User: The target is a cupin domain-containing protein: MHITRLADAKPFDPPGHRGVGPVRLQGGETAPTEGITVALSHYLPGGQAEMAPQPAETVYVVVAGELVVISEGTEETLRLYDSAHFTAGTLRQVTNRTQLPASILVIRPTGG

The starting design is this minibinder: MREYVADIPEGSLILKNREQLEELARRAAELFKPVPKLRATVTIRLERLPDGSFRIHRIRVRVR

A model of the two together, with the target as the first chain:
């Protein structure tokens, strides 16, 4: 068992993100994993992940607030505990259109 | 030091009152500061509208 305390989680800077603060919970340098990575990403109001392909198979789980996901010609609002699955290469855009910060877990395979 | 900036185009985000503005700042500081010993500074560029609401143009969080 390996525990990452939130205070020890390392921030990182994904390209094409503005007003977004992600930290690595599992699968980073200090918490290596065999097949699964987990990030926690916070979105300021107006924060955005620009339209870009998912680097790997990806799951989002909303854990605070709401986020809008645009993918494959569809726009969906994800609320608390809603989740979304994307195959590798699927184009998506994410934005926080609300007045409060929002947060998602981002789950990917190792190397993703 | 880390910095997170959201630019809101054309002032599309409107907050009704000072209470909503303060709640935004509080929540941003809490979420973007994972360690209690660090300091978070939230700066909001805004315009006060005639009805007392606020048009938000930029939110900046600095963590140091």
């Amino acid at each position: 068992m390996h525990i990452t305390r939130l205070a020890d989680a390392k921030p990182f800077d994904p390209p094409g993100h503005r007003g977004v603060g992600p930290v690595r919970l599992q699968g980073g340098e200090t918490a290596p994993t065999e097949g699964i990575t987990v990030a926690l990403s916070h979105y300021l109001p107006g924060g955005q992940a620009e339209m870009a392909p998912q680097p790997a198979e990806t799951v989002y789980v909303v854990v605070a607030g709401e986020l809008v996901v645009i993918s494959e010609g569809t726009e969906e609002t994800l609320r608390l505990y809603d989740s979304a699955h994307f195959t590798a290469g699927t184009l998506r855009q994410v934005t926080n259109r609300t007045q409060l910060p929002a947060s998602i877990l981002v789950i990917r395979p190792t190397g993703g | 030091m880390r910095e997170y900036v959201a630019d809101i185009p054309e002032g599309s985000l409107i907050l009704k009152n000072r209470e909503q503005l303060e709640e935004l700042a509080r929540r941003a500081a809490e979420l973007f500061k994972p360690v209690p010993k660090l300091r978070a500074t939230v700066t909001i560029r805004l315009e006060r509208l005639p009805d007392g609401s606020f048009r938000i143009h930029r939110i900046r969080v600095r963590v140091r």

How does it sit?

Advisor: Every structure and outcome here is predicted, with no measurements behind it. The binder's first strand runs along the target's Gly19 to Gly21, while its Arg2 forms a salt bridge with target Asp13. Its helix and other strands cover the target's His42, Leu44, Pro45, Gln99 and Pro101. This design is the initial reference.

User: Take glutamine in place of Ala6, which rests on target Leu44 and Gly46, and tryptophan in place of Glu23, which grazes target Leu100. How does this mutant bind?

Advisor: Far more weakly than the reference, the predictions say. No reliable placement emerges. Glutamine may overfill alanine's small space, though tryptophan could also contribute.

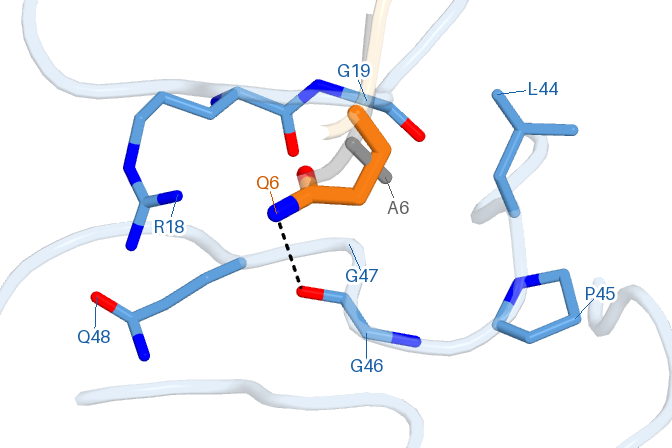
Glutamine replacing Ala6 near target Leu44 and Gly46, with the old side chain gray, the new orange and target residues blue. Throughout, dashed lines are the polar contacts of just the one model drawn; the text follows the consensus of the predictions, so the two can differ.

User: Do asparagine in place of Gln20, alanine in place of Arg27 and tryptophan in place of Val35 damage the interface? The originals respectively brush target Gln99, meet Pro101 and touch Ala7.

Advisor: Yes, predicted binding suffers. The binder repositions, Ala27 only skims target Pro45, and the other new residues lack lasting contacts. Lost packing or tryptophan's bulk could be responsible.

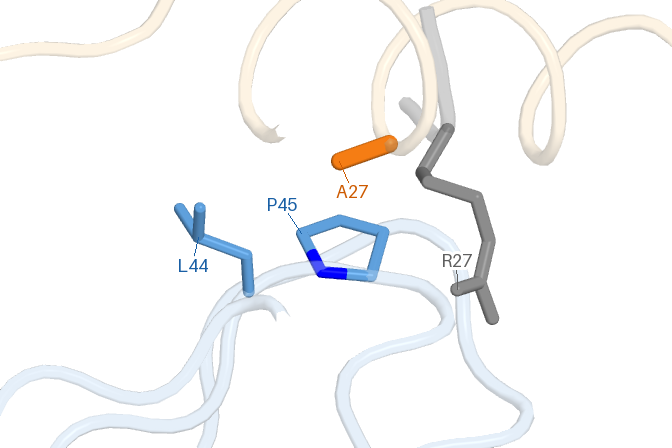
Alanine replacing Arg27 near target Leu44 and Pro45, with the old binder overlaid on the new pose.

User: Would glutamate in place of Arg27 and serine in place of Val35, at those same contacts, mature affinity?

Advisor: Yes, predicted affinity rises, making this the reference. Both contacts persist, while binder Leu24 gains target Leu100 and binder Phe32 gains target Val20. The smaller side chains may let the binder settle closer.

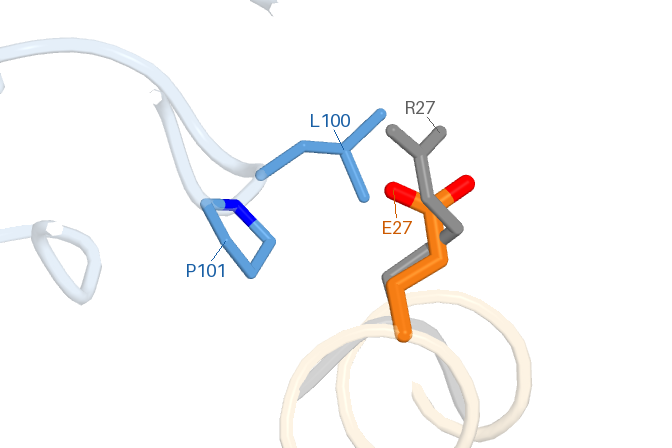
Glutamate replacing Arg27 beside target Leu100 and Pro101.

User: Binder Ile8 touches target Pro45, and Pro34 makes a backbone hydrogen bond with target Ala7. Would valine in place of Ile8 and glutamine in place of Pro34 change binding?

Advisor: Yes, it is predicted to be much weaker, with no dependable pose. Proline's rigidity may shape the loop, but valine's shorter reach could matter too.

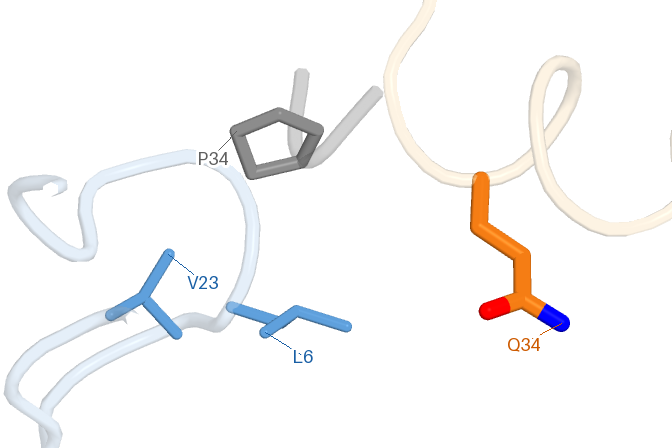
Glutamine replacing Pro34 near target Leu6 and Val23, overlaid on the earlier pose.

User: How about tyrosine in place of Ile8, histidine in place of Leu31 and serine in place of Phe32? Ile8 meets target Pro45, Leu31 meets His42 and Pro101, and Phe32 spans Val20, Gly21 and His42 to Leu44.

Advisor: Modelled binding is far weaker. The binder shifts: Tyr8 takes over target His42 and Leu44, His31 hydrogen-bonds to target Thr98's backbone, and Ser32 merely grazes target Gln99. Polar replacements probably dismantle a hydrophobic anchor.

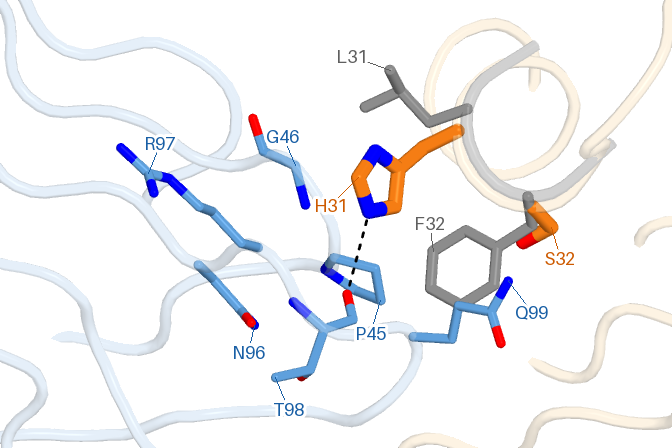
Histidine and serine replacing Leu31 and Phe32 near target Pro45, Thr98 and Gln99, with the old binder overlaid on the new pose.

User: Do leucine in place of Glu23, arginine in place of Glu30 and tyrosine in place of Leu46 harm the interface? Only Glu23 consistently touches the target, at Leu100.

Advisor: No, predicted binding benefits, and this becomes the reference. Leu23 keeps that contact, Arg30 and Tyr46 make none consistently, and Phe32 loses target Val20. Leucine plausibly suits a nonpolar neighbor better than glutamate, though its contribution isn't isolated.

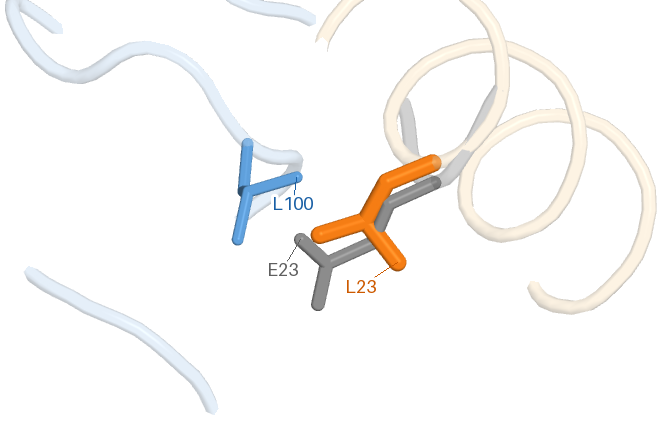
Leucine replacing Glu23 beside target Leu100.

User: Binder Ile8 now skims target Pro45 and Gly46, and Ser35 touches target Ala7. Would lysine in place of Ile8 and threonine in place of Ser35 mature affinity?

Advisor: No, computed affinity erodes. Thr35 retains its partner and binder Ile14 gains a backbone hydrogen bond to target Gln99, but Lys8 disengages. A charge may suit that nonpolar edge poorly.

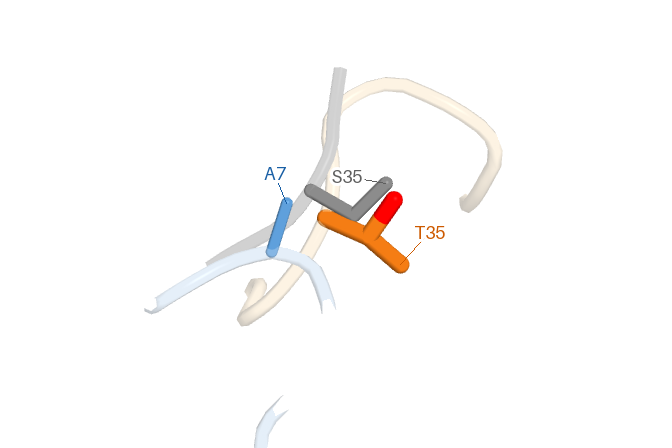
Threonine replacing Ser35 beside target Ala7.

User: Would tyrosine in place of Arg2 and arginine in place of Val5 make a difference? Arg2 contacts target Pro11 and Asp13, and Val5 pairs backbones with target Gly19.

Advisor: Yes, binding is expected to weaken. The backbone pairing survives, Tyr2 engages target Pro11 and Phe12, and binder Tyr4 hydrogen-bonds to the latter's backbone. However, the salt bridge disappears and Arg5 approaches target Arg18, so poorer electrostatics probably outweigh the gains.

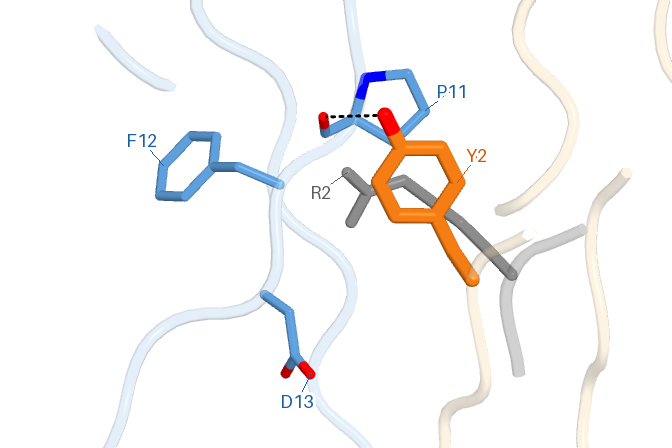
Tyrosine replacing Arg2 near target Pro11, Phe12 and Asp13.

User: Describe binding with proline in place of Ala28, which brushes target Leu44 and Pro101, and valine in place of Ile59, which covers target Leu44 and Pro45.

Advisor: It is predicted to be much weaker. In a changed pose, Pro28 skims target Gln99 and Val59 meets target Pro101. Proline likely distorts the helix, and valine offers less packing surface.

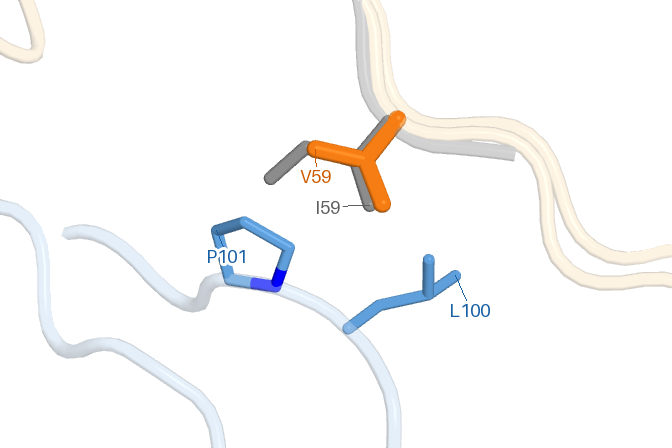
Valine replacing Ile59 near target Leu100 and Pro101, with the old binder overlaid on the new pose.

User: Is the interface damaged by glutamate in place of Gln20, which grazes target Gln99, and arginine in place of Glu27, which touches target Pro101?

Advisor: Yes, predicted binding suffers badly. Both positions keep their partners, so the contacts don't explain it.

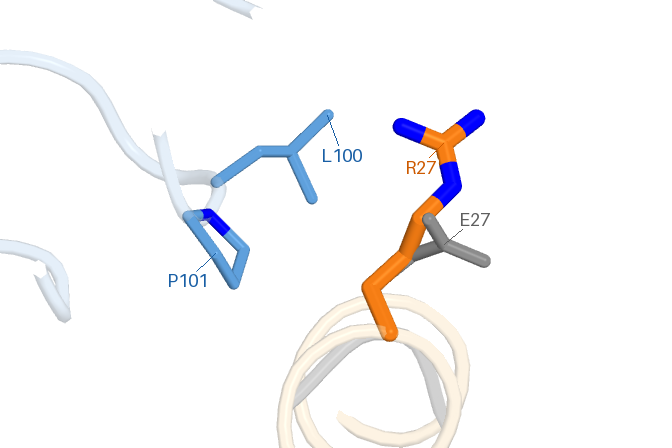
Arginine replacing Glu27 beside target Leu100 and Pro101.

User: Would lysine in place of that same Gln20 and alanine in place of Lys33, which has no regular target partner, mature affinity?

Advisor: Yes, modelled affinity improves, and both swaps join the reference. Neither new residue holds a target contact. Binder Phe32 loses target Tyr43, and binder Ile14 bonds to target Gln99 through the backbone. That bond also appears in a weaker mutant, so the cause is unclear.

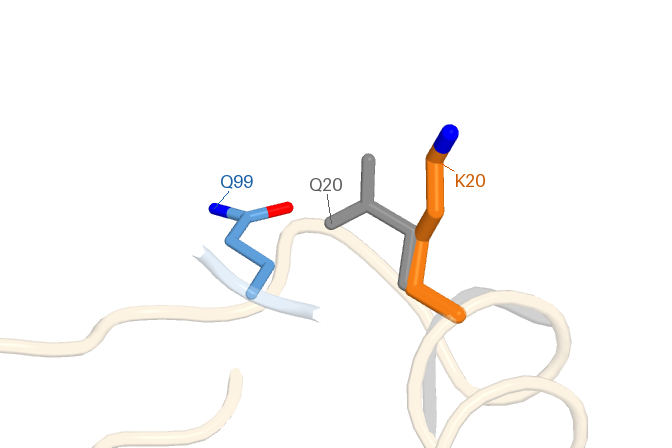
Lysine replacing Gln20 near target Gln99.

User: Would serine in place of Leu23 and tryptophan in place of Phe32 alter binding? Leu23 contacts target Leu100, and Phe32 contacts target Gly21, His42 and Leu44.

Advisor: Yes, predicted binding falls sharply. Ser23 hardly reaches its partner, and Trp32 trades target Gly21 for Pro101. Despite new packing elsewhere, the first strand loses its links to target Asp13, Gly19 and Val20. The larger ring may pry it away.

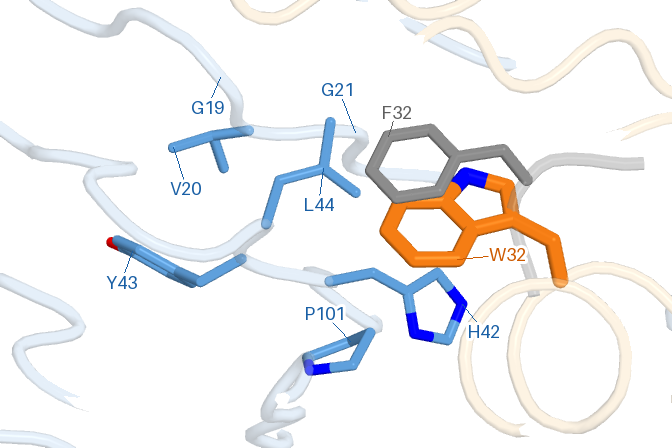
Tryptophan replacing Phe32 near target Gly21, His42, Leu44 and Pro101.

User: How does the mutant with tryptophan in place of Leu24 and serine in place of Phe32 compare? Leu24 sits against target Pro45, Leu100 and Pro101, and Phe32 against Gly21, His42 and Leu44.

Advisor: It is expected to bind far more weakly. The binder moves, putting Trp24 on target Leu44 and Pro45, with Ser32 just brushing target Gln99. Losing the phenyl ring is again a plausible cause, alongside crowding by tryptophan.

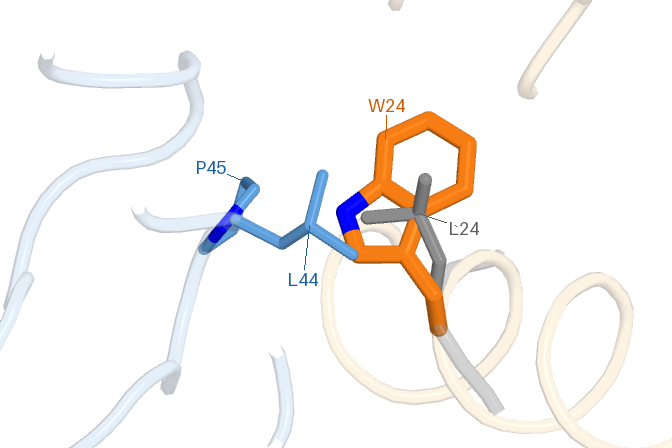
Tryptophan replacing Leu24 near target Leu44 and Pro45, with the old binder overlaid on the new pose.

User: Do tyrosine in place of Leu31, which meets target His42 and Pro101, and valine in place of the same Phe32 hurt the interface?

Advisor: Yes, predicted binding suffers severely, and no convincing pose remains. Valine is hydrophobic but perhaps too short to fill in for the ring.

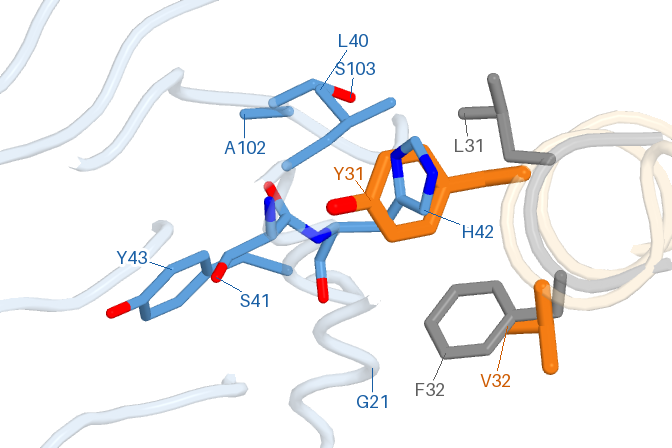
Tyrosine and valine replacing Leu31 and Phe32 near target Gly21 and His42, overlaid on the earlier pose.

User: Would tyrosine in place of Leu31 mature affinity alongside phenylalanine in place of Leu15, which touches target Gln99?

Advisor: No, computed affinity stays roughly flat, and the reference stands. Phe15 keeps its partner. Tyr31 retains target His42 and Pro101, adding a backbone hydrogen bond to His42 and contact with target Ala64. Tyrosine seems tolerated, pointing to Val32 as the previous mutant's problem.

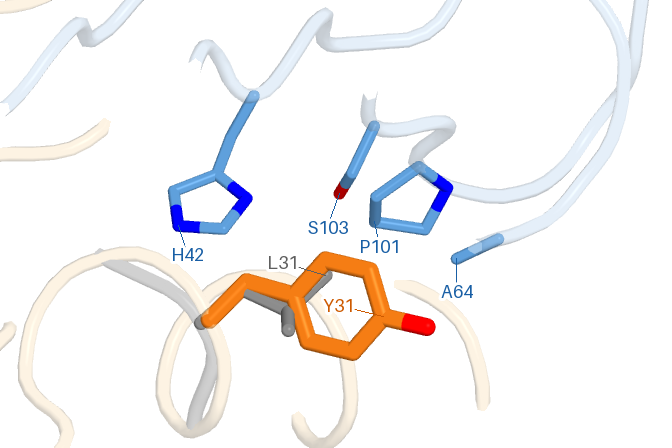
Tyrosine replacing Leu31 near target His42, Ala64 and Pro101.

User: Would proline in place of Leu23, leucine in place of Glu27 and aspartate in place of Ser35 change binding? The originals touch target Leu100, Pro101 and Ala7, respectively.

Advisor: Yes, the prediction is much weaker binding. Leu27 and Asp35 keep their partners and binder Ile8 settles against target Pro45, but Pro23 loses contact. Proline probably disrupts the helix, though the other swaps may contribute.

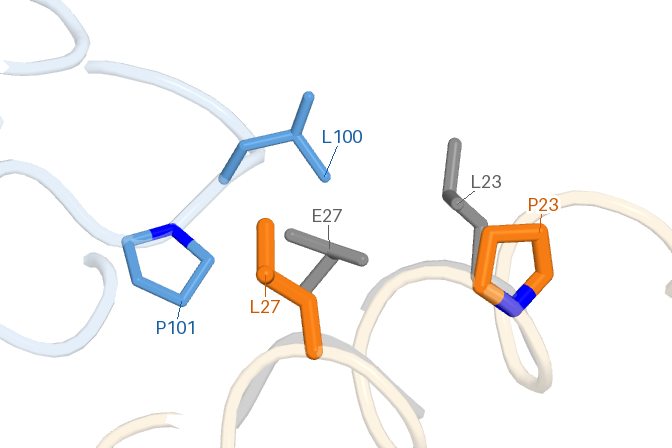
Leucine and proline replacing Glu27 and Leu23 near target Leu100 and Pro101.

User: Which design is best overall?

Advisor: The one carrying Lys20, Leu23, Glu27, Arg30, Ala33, Ser35 and Tyr46, with a confidently modelled interface and far better predicted binding than the start: MREYVADIPEGSLILKNREKLELLAREAARLFAPSPKLRATVTIRYERLPDGSFRIHRIRVRVR

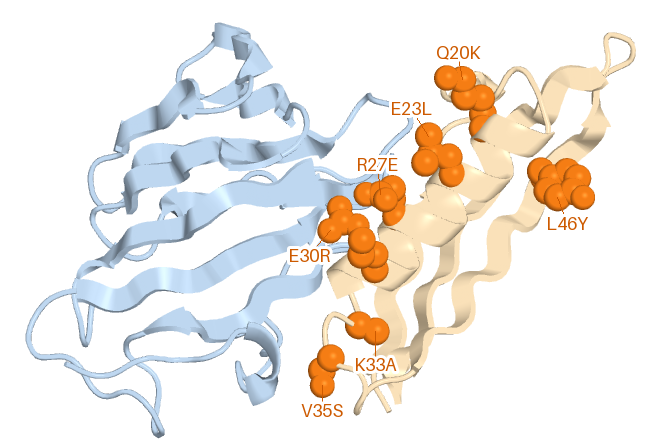
The final complex, with the target pale blue, the binder pale orange and changed side chains as orange spheres.

User: What does this target want from a binder?

Advisor: The predictions favor hydrophobic cover for the target's His42, Leu44, Pro45, Leu100 and Pro101. On the binder, that means phenylalanine at 32, leucine or tyrosine at 31, leucines at 23 and 24, and branched nonpolar residues at 59 and 61. They also favor a first strand paired with target Gly19, with Arg2 reaching target Asp13 and a small residue at 6, plus Glu27, Pro34 and Ser35.

They argue against prolines within the helix, resizing Phe32, and positive charge near target Arg18. Because every mutant combines swaps, these individual preferences remain inferences.